Scientist: The target is a carboxymuconolactone decarboxylase family protein from Actinomycetes: MVDPVSNPDETTRNRSRQLVTLGMLAARGGCERELTVHAKAALTAGLTSEELLETALHSAVYCGFPRAMEFMFTIKKVLAEHELLSAS

The starting nanobody, numbered sequentially along its chain, is: QVQLVESGGGVVQAGGSLRLSCAASGSSVSVDAMAWYRQAPGNVRRLVAAIRLKNGTTNYEDSVRGRFTISRDNAENTVSLQMNSLKPEDTAIYYCNVLLFDKRTGQYYYSWGQGTQVTVSS

Predicted starting complex, target first:
């Protein structure tokens, strides 16, 4: 068991902020532009495609399926663009 | 395509109980999550309860917490809403809403049931 981190972990804090932002935008609904921006920021912060898709599925229980699907579709579009740029 | 069949609605006296059921049928689909919504006359459809079947996570609106229970039934792709201590304000059309995974396409989608009337008389 490792002791608590003694130094600030800005990477962890940044990733946590992105997940909270995405969840709040999904719950509000109708925020495709903002979801796109923050999904890209989440990938830059080191969040994985699996973490983002799980976030969308988890949100469905709280914000309903239409909003969770809006979030999921936005994530998939961003991932496709991200992989294309990475492959080139 | 998926077909959703809702059942269990009806008329009941205040303080009574009803059990709603929603069965999804369709080849190559699995139910990932399920929700019940309700719509009273003149109002929008609002979430009542939801469950994610993978891990059992549930969410309830405040007014039904402790009175309603959403659960997976023994029957394949069937979920139920046990409604106890019913009140006149629970009167509404109840719709099941299911989050589906299509194994053939690898896509998630959602579908609405046709609705079932619940009427609670005082």
């Amino acid at each position: 068991m490792v002791d608590p981190v003694s130094n600030p972990d800005e990477t962890t804090r940044n990733r946590s902020r992105q997940l909270v932002t995405l969840g709040m935008l999904a719950a509000r609904g109708g925020c495709e532009r903002e979801l796109t921006v923050h999904a890209k920021a989440a990938l830059t912060a080191g969040l994985t495609s699996e973490e983002l898709l799980e976030t969308a599925l988890h949100s469905a229980v709280y914000c309903g399926f239409p909003r969770a699907m809006e979030f999921m579709f936005t994530i998939k579009k961003v991932l496709a663009e991200h992989e294309l740029l990475s492959a080139s | 395509q998926v077909q959703l069949v809702e059942s269990g609605g009806g008329v009941v006296q205040a303080g009574g109980s009803l059990r709603l059921s929603c069965a999804a049928s369709g080849s190559s689909v699995s139910v990932d999550a399920m929700a019940w919504y309700r719509q009273a006359p003149g109002n929008v459809r609002r979430l009542v309860a939801a469950i994610r079947l993978k891990n059992g996570t549930t969410n309830y609106e405040d007014s039904v917490r402790g009175r309603f229970t959403i659960s997976r039934d023994n029957a394949e792709n069937t979920v139920s809403l046990q409604m106890n201590s019913l009140k006149p304000e629970d009167t509404a059309i109840y719709y099941c809403n299911v989050l589906l995974f299509d194994k053939r396409t690898g896509q998630y989608y959602y579908s609405w049931g046709q609705g079932t009337q619940v009427t609670v008389s005082s």

Colleague: Every structure and binding effect here is computed rather than measured.

Scientist: The first trial changes the nanobody by R52L/T58S/Y110T. In CDR2, R52 forms a salt bridge with target E54 and touches L57, while T58 grazes V61 and Y62. In CDR3, Y110 rests on target F65, P66 and M69. What is the expected effect?

Colleague: Binding is expected to diminish, so the starting design stays the baseline. L52 touches target L57 and V61 but cannot pair with E54, and the smaller T110 misses P66. Either loss could contribute.

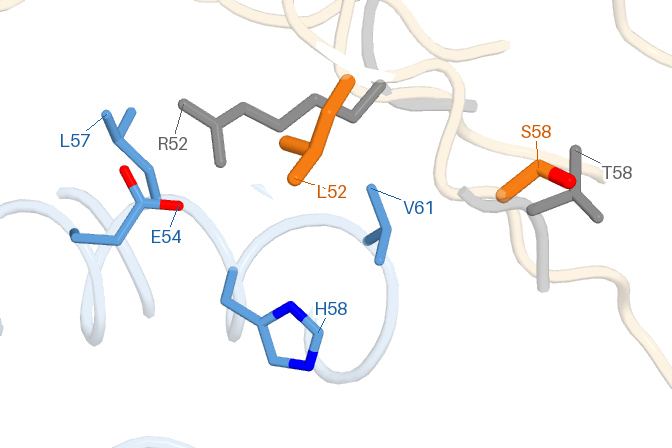
R52L and T58S near target E54, L57, H58 and V61, with old side chains gray, new ones orange and target residues blue. The close-ups each come from a single predicted structure, whose polar contacts are dashed; the text follows the consensus of the predictions, so the two can differ.

Scientist: Both sites in T57A/N59L are in CDR2 and touch target Y62. N59 also contacts target V61 and hydrogen-bonds to its backbone. Does this strengthen binding?

Colleague: No, predicted binding weakens sharply, and no reliable pose emerges. Leucine's side chain cannot make that hydrogen bond and alanine offers less surface, but their effects can't be separated.

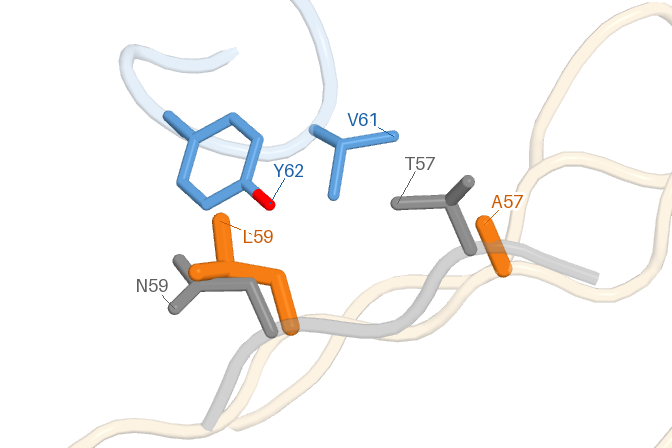
T57A and N59L overlaid on the baseline pose, near target V61 and Y62.

Scientist: What is the verdict on A33P/R52W/V98T? A33 in CDR1 lies against target F65, V98 in CDR3 only brushes it, and R52 pairs with target E54.

Colleague: Strongly unfavourable in the predictions, with no dependable placement. Tryptophan removes the positive charge and proline may distort CDR1, though no single change can be blamed.

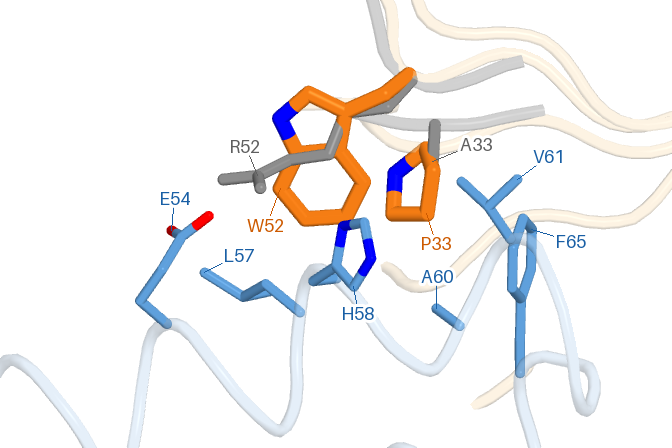
A33P and R52W overlaid on the baseline pose, near target E54, L57, V61 and F65.

Scientist: A50 in CDR2 sits against target V61. What should A50Y do?

Colleague: It is expected to reduce binding greatly, leaving the complex without a convincing arrangement. Probably there is too little room beside V61 for an aromatic ring.

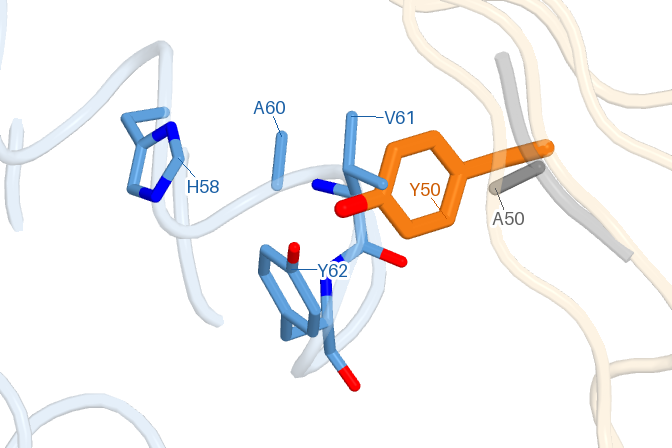
A50Y overlaid on the baseline pose, near target H58, A60, V61 and Y62.

Scientist: Does A33W/Q107E bind more strongly than the baseline? A33 touches target F65, and Q107 in CDR3 hydrogen-bonds to target K76.

Colleague: No, modelled binding falls steeply and the pose is uncertain. Glutamate could in principle pair with lysine, so I suspect crowding by tryptophan, but that change isn't isolated.

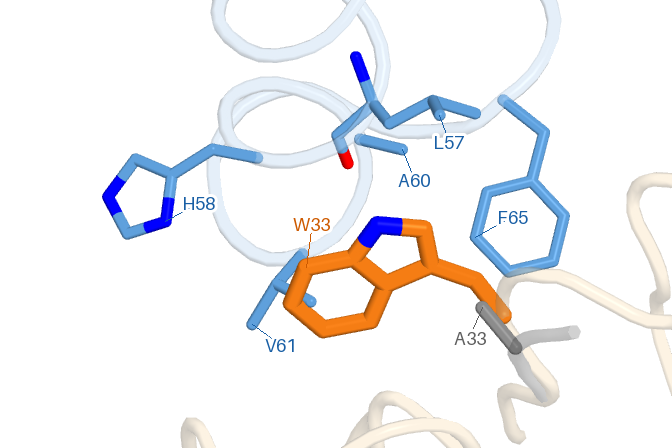
A33W overlaid on the baseline pose, near target L57, A60, V61 and F65.

Scientist: D32 in CDR1 only skims target L57. How would you judge D32L?

Colleague: Favourable: predicted binding goes up, and this becomes the baseline. L32 settles against target L57, although binder Y108 loses contact with target L57 and M69. A nonpolar side chain likely suits that neighbouring leucine better than a charged one.

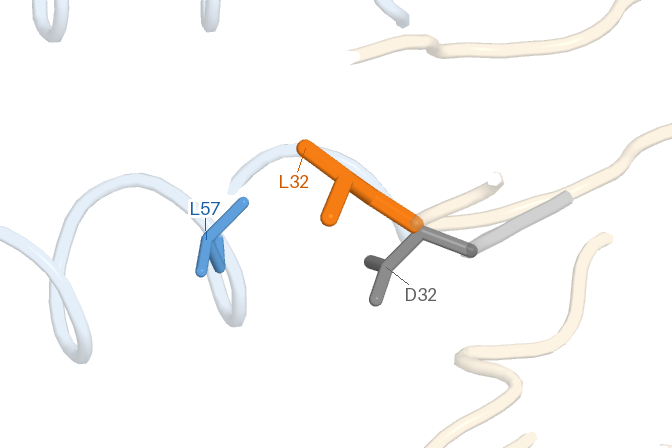
D32L beside target L57.

Scientist: What is the expected effect of A50P, at the alanine touching target V61?

Colleague: Binding is expected to decline. P50 still meets V61, and binder T57 now does too. However, binder N59 loses its packing and hydrogen bond there, and binder L99 leaves target M69. Proline seems to fit while shifting nearby contacts, at a cost in this setting.

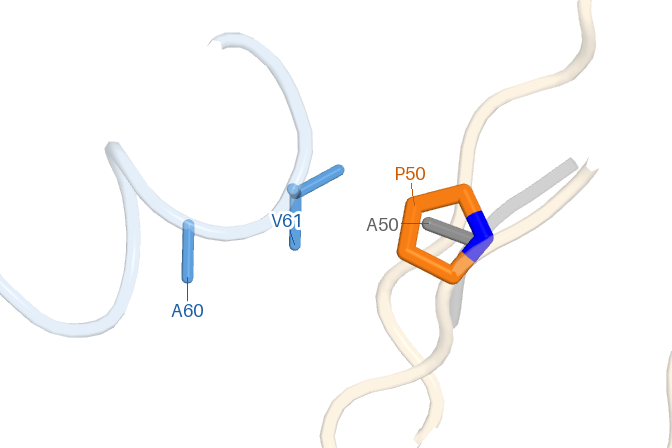
A50P beside target A60 and V61.

Scientist: Does R52Y improve binding? The arginine has its salt bridge to target E54 and leans on L57.

Colleague: No, computed binding weakens. Y52 hydrogen-bonds to target E54 and lies against E54, L57 and H58, while the binder's K54 takes up a salt bridge with E54. These contacts apparently don't make up for arginine's own charge pairing.

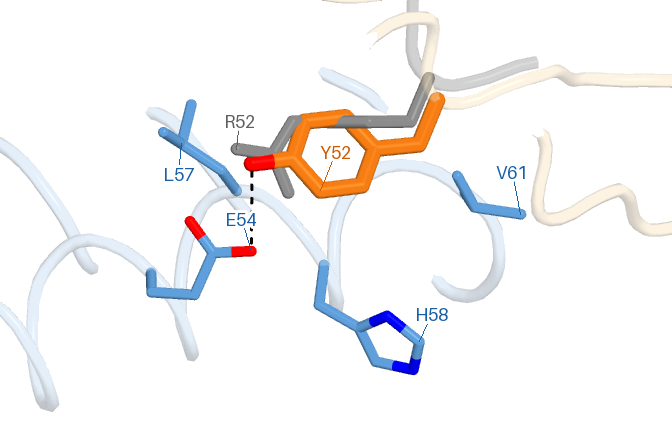
R52Y among target E54, L57, H58 and V61.

Scientist: And the verdict on A33I, where alanine meets target F65?

Colleague: Neutral: predicted binding is about flat, so the baseline keeps alanine. I33 reaches target L57, A60 and V61 as well as F65, but binder A35 loses F65. The gain and loss may cancel.

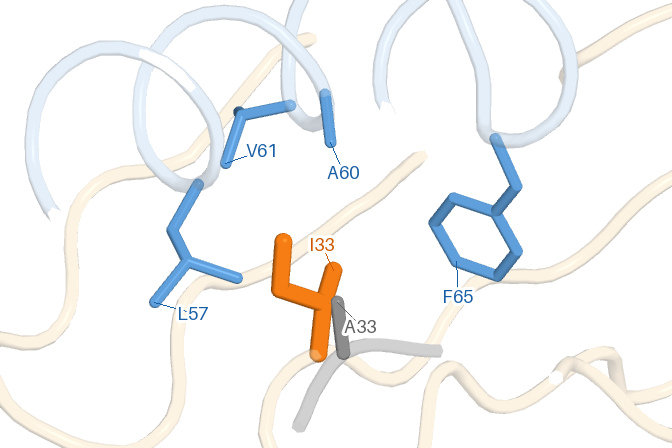
A33I among target L57, A60, V61 and F65.

Scientist: N97M/Y108H/Y110F lies entirely in CDR3. N97 touches target F65, Y108 touches M72, and Y110 covers F65, P66 and M69. What do you expect?

Colleague: Lower predicted binding. M97 adds target P66, H108 adds M69 and K76, including a hydrogen bond to the lysine, and F110 keeps tyrosine's partners. The contacts don't explain the decline.

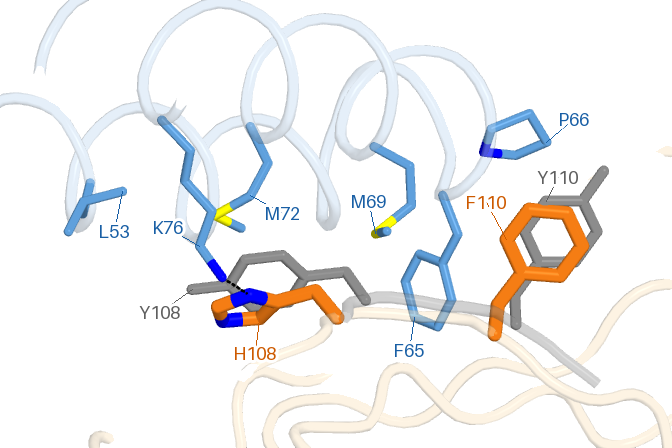
Y108H and Y110F near target F65, P66, M69, M72 and K76.

Scientist: L99 in CDR3 nestles against target F65, M69 and M72. Does L99W give stronger binding?

Colleague: No, it is predicted to be weaker. W99 keeps those partners and adds target L57, A60 and A68, while binder Y108 regains M69. The large ring may fit awkwardly despite touching more residues.

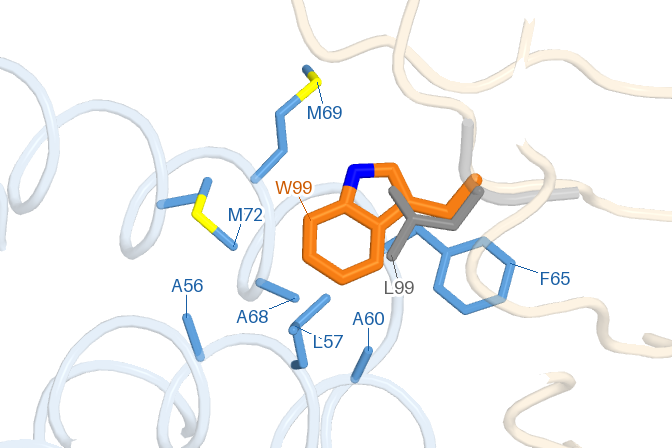
L99W among target L57, A60, F65, A68, M69 and M72.

Scientist: How do you rate N59Y? The asparagine contacts target V61 and Y62 and hydrogen-bonds to the V61 backbone.

Colleague: Very unfavourable: modelled binding drops far, with no trustworthy pose. Together with the trial containing N59L, this suggests that a compact polar side chain suits this spot better than a more hydrophobic one.

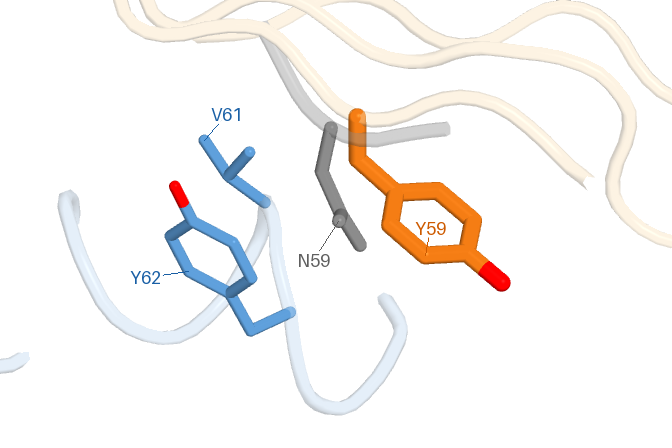
N59Y beside target V61 and Y62.

Scientist: What is the likely effect of A50F/L99W/Q107Y? A50 touches target V61, L99 touches F65, M69 and M72, and Q107 now only grazes K76.

Colleague: A large loss of binding is expected, and the nanobody can't be placed with confidence. L99W and an aromatic residue at position 50 were each unfavourable alone, so crowding is plausible. Q107Y's part is unknown.

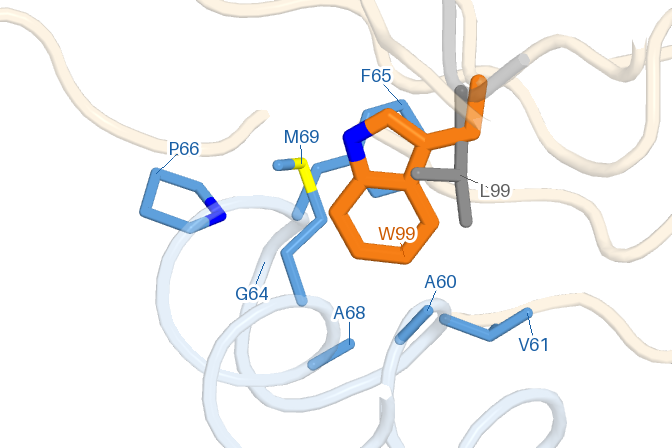
L99W overlaid on the baseline pose, near target V61, F65, P66 and M69.

Scientist: In CDR3, L100 has no lasting target contact, and G106 hydrogen-bonds through its backbone to target K76. Does L100F/G106D beat the baseline?

Colleague: Yes, stronger binding is predicted, and both changes carry forward. D106 keeps the backbone bond and adds a salt bridge with K76, though binder L99 loses target M69. The charge pair is a plausible cause, but F100, still without steady target contact, could help by shaping the loop.

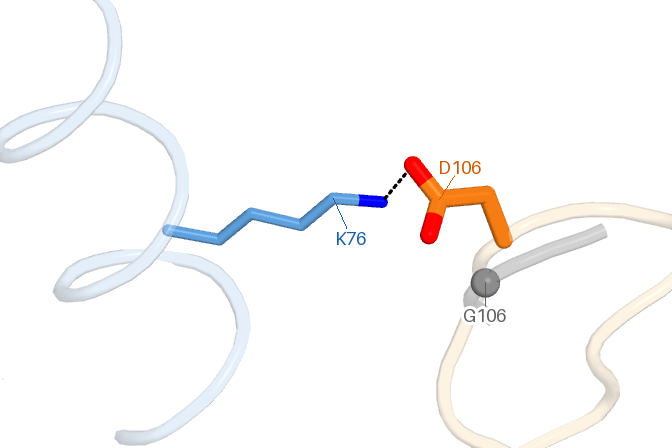
G106D beside target K76.

Scientist: What about T57D/D106G/Y110M? Binder T57 lightly brushes target H58, V61 and Y62, D106 pairs with K76, and Y110 covers F65, P66 and M69.

Colleague: Unfavourable: computed binding goes down. D57 remains marginal, M110 keeps tyrosine's partners, and G106 retains only the backbone bond. Binder L99 regains target M69, and framework Y37 gains a hydrogen bond to the target's F65 backbone. Losing the salt bridge may outweigh these gains, though the other changes could also matter.

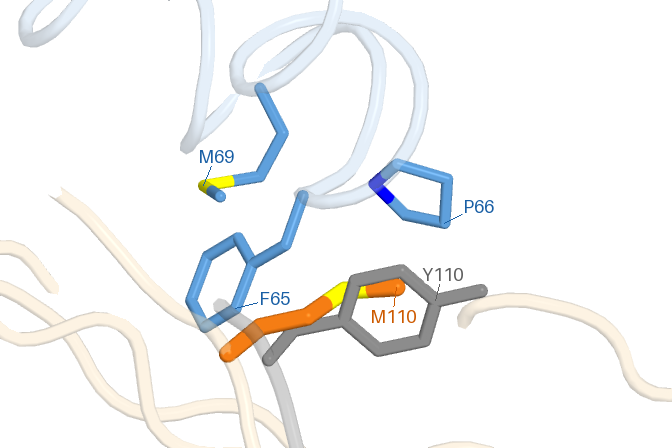
Y110M against target F65, P66 and M69.

Scientist: What is the expected effect of A50P/K54D/Y110I? A50 touches target V61, the binder's K54 in CDR2 has no consistent contact, and Y110 rests on target F65, P66 and M69.

Colleague: Binding is expected to improve, making this the baseline. P50 touches target V61 and F65, I110 keeps tyrosine's three partners, and D54 makes no steady contact. Binder Y37 hydrogen-bonds to the F65 backbone, and binder R52 and T57 reach V61. Meanwhile, binder N59 lets go of V61, and D106 loses its backbone bond to target K76. Snugger packing around F65 may be responsible, but no one change earns the credit. A50P was unfavourable alone, so either context alters its effect or the other changes compensate.

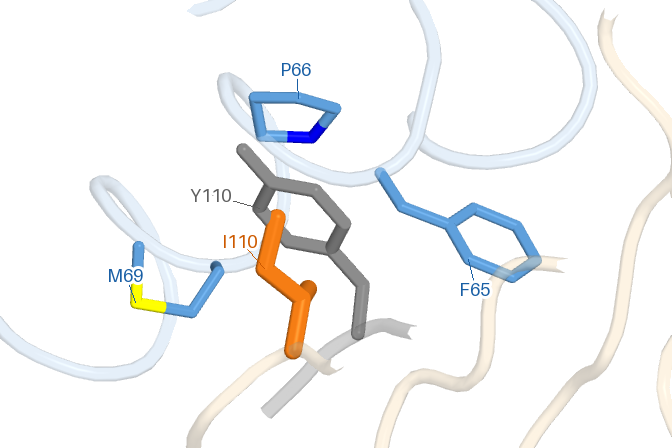
Y110I against target F65, P66 and M69.

Scientist: Which design comes out best overall?

Colleague: That one, carrying D32L/A50P/K54D/L100F/G106D/Y110I. It has a confidently modelled interface and is predicted to bind far better than the start: QVQLVESGGGVVQAGGSLRLSCAASGSSVSVLAMAWYRQAPGNVRRLVAPIRLDNGTTNYEDSVRGRFTISRDNAENTVSLQMNSLKPEDTAIYYCNVLFFDKRTDQYYISWGQGTQVTVSS

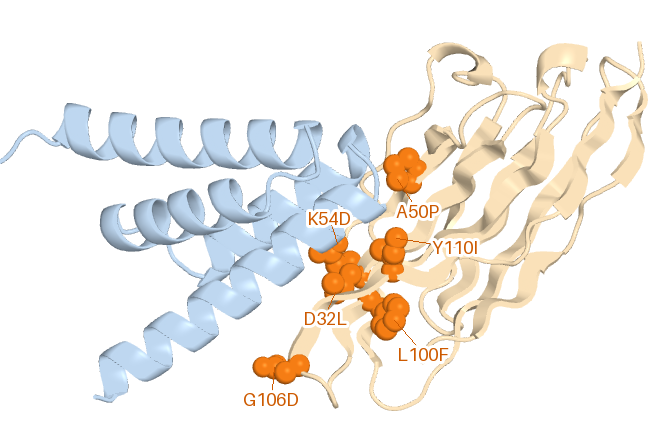
The final complex, with the target pale blue, the binder pale orange and side chains that differ from the start as orange spheres.

Scientist: So what does this target want from a binder?

Colleague: The predictions favour close nonpolar packing on a helical surface, flanked by charge pairs. Target F65 is central, surrounded by binder A33, A35, P50, N97, L99 and I110, with Y37 bonding to its backbone. Binder L99 and I110 also cover target M69, while Y108 lies on target L53, M72 and K76, and Q107 bonds to the F73 backbone.

On the flanks, they favour arginine at binder position 52 for target E54 and aspartate at 106 for target K76, although the aspartate's benefit is never isolated. Leucine beats aspartate at binder position 32, even though its contact with target L57 is not evident in the final model. Asparagine is preferred at 59, beside target Y62, but its hydrogen bond to V61 appears dispensable.

They favour compact side chains at binder positions 33 and 50, with isoleucine tolerated at 33 and proline at 50 helpful, if at all, only in combination. Avoid replacing R52, and avoid aromatic rings at 50, 59 and 99, and probably at 33. On this surface, touching more residues does not reliably improve predicted binding.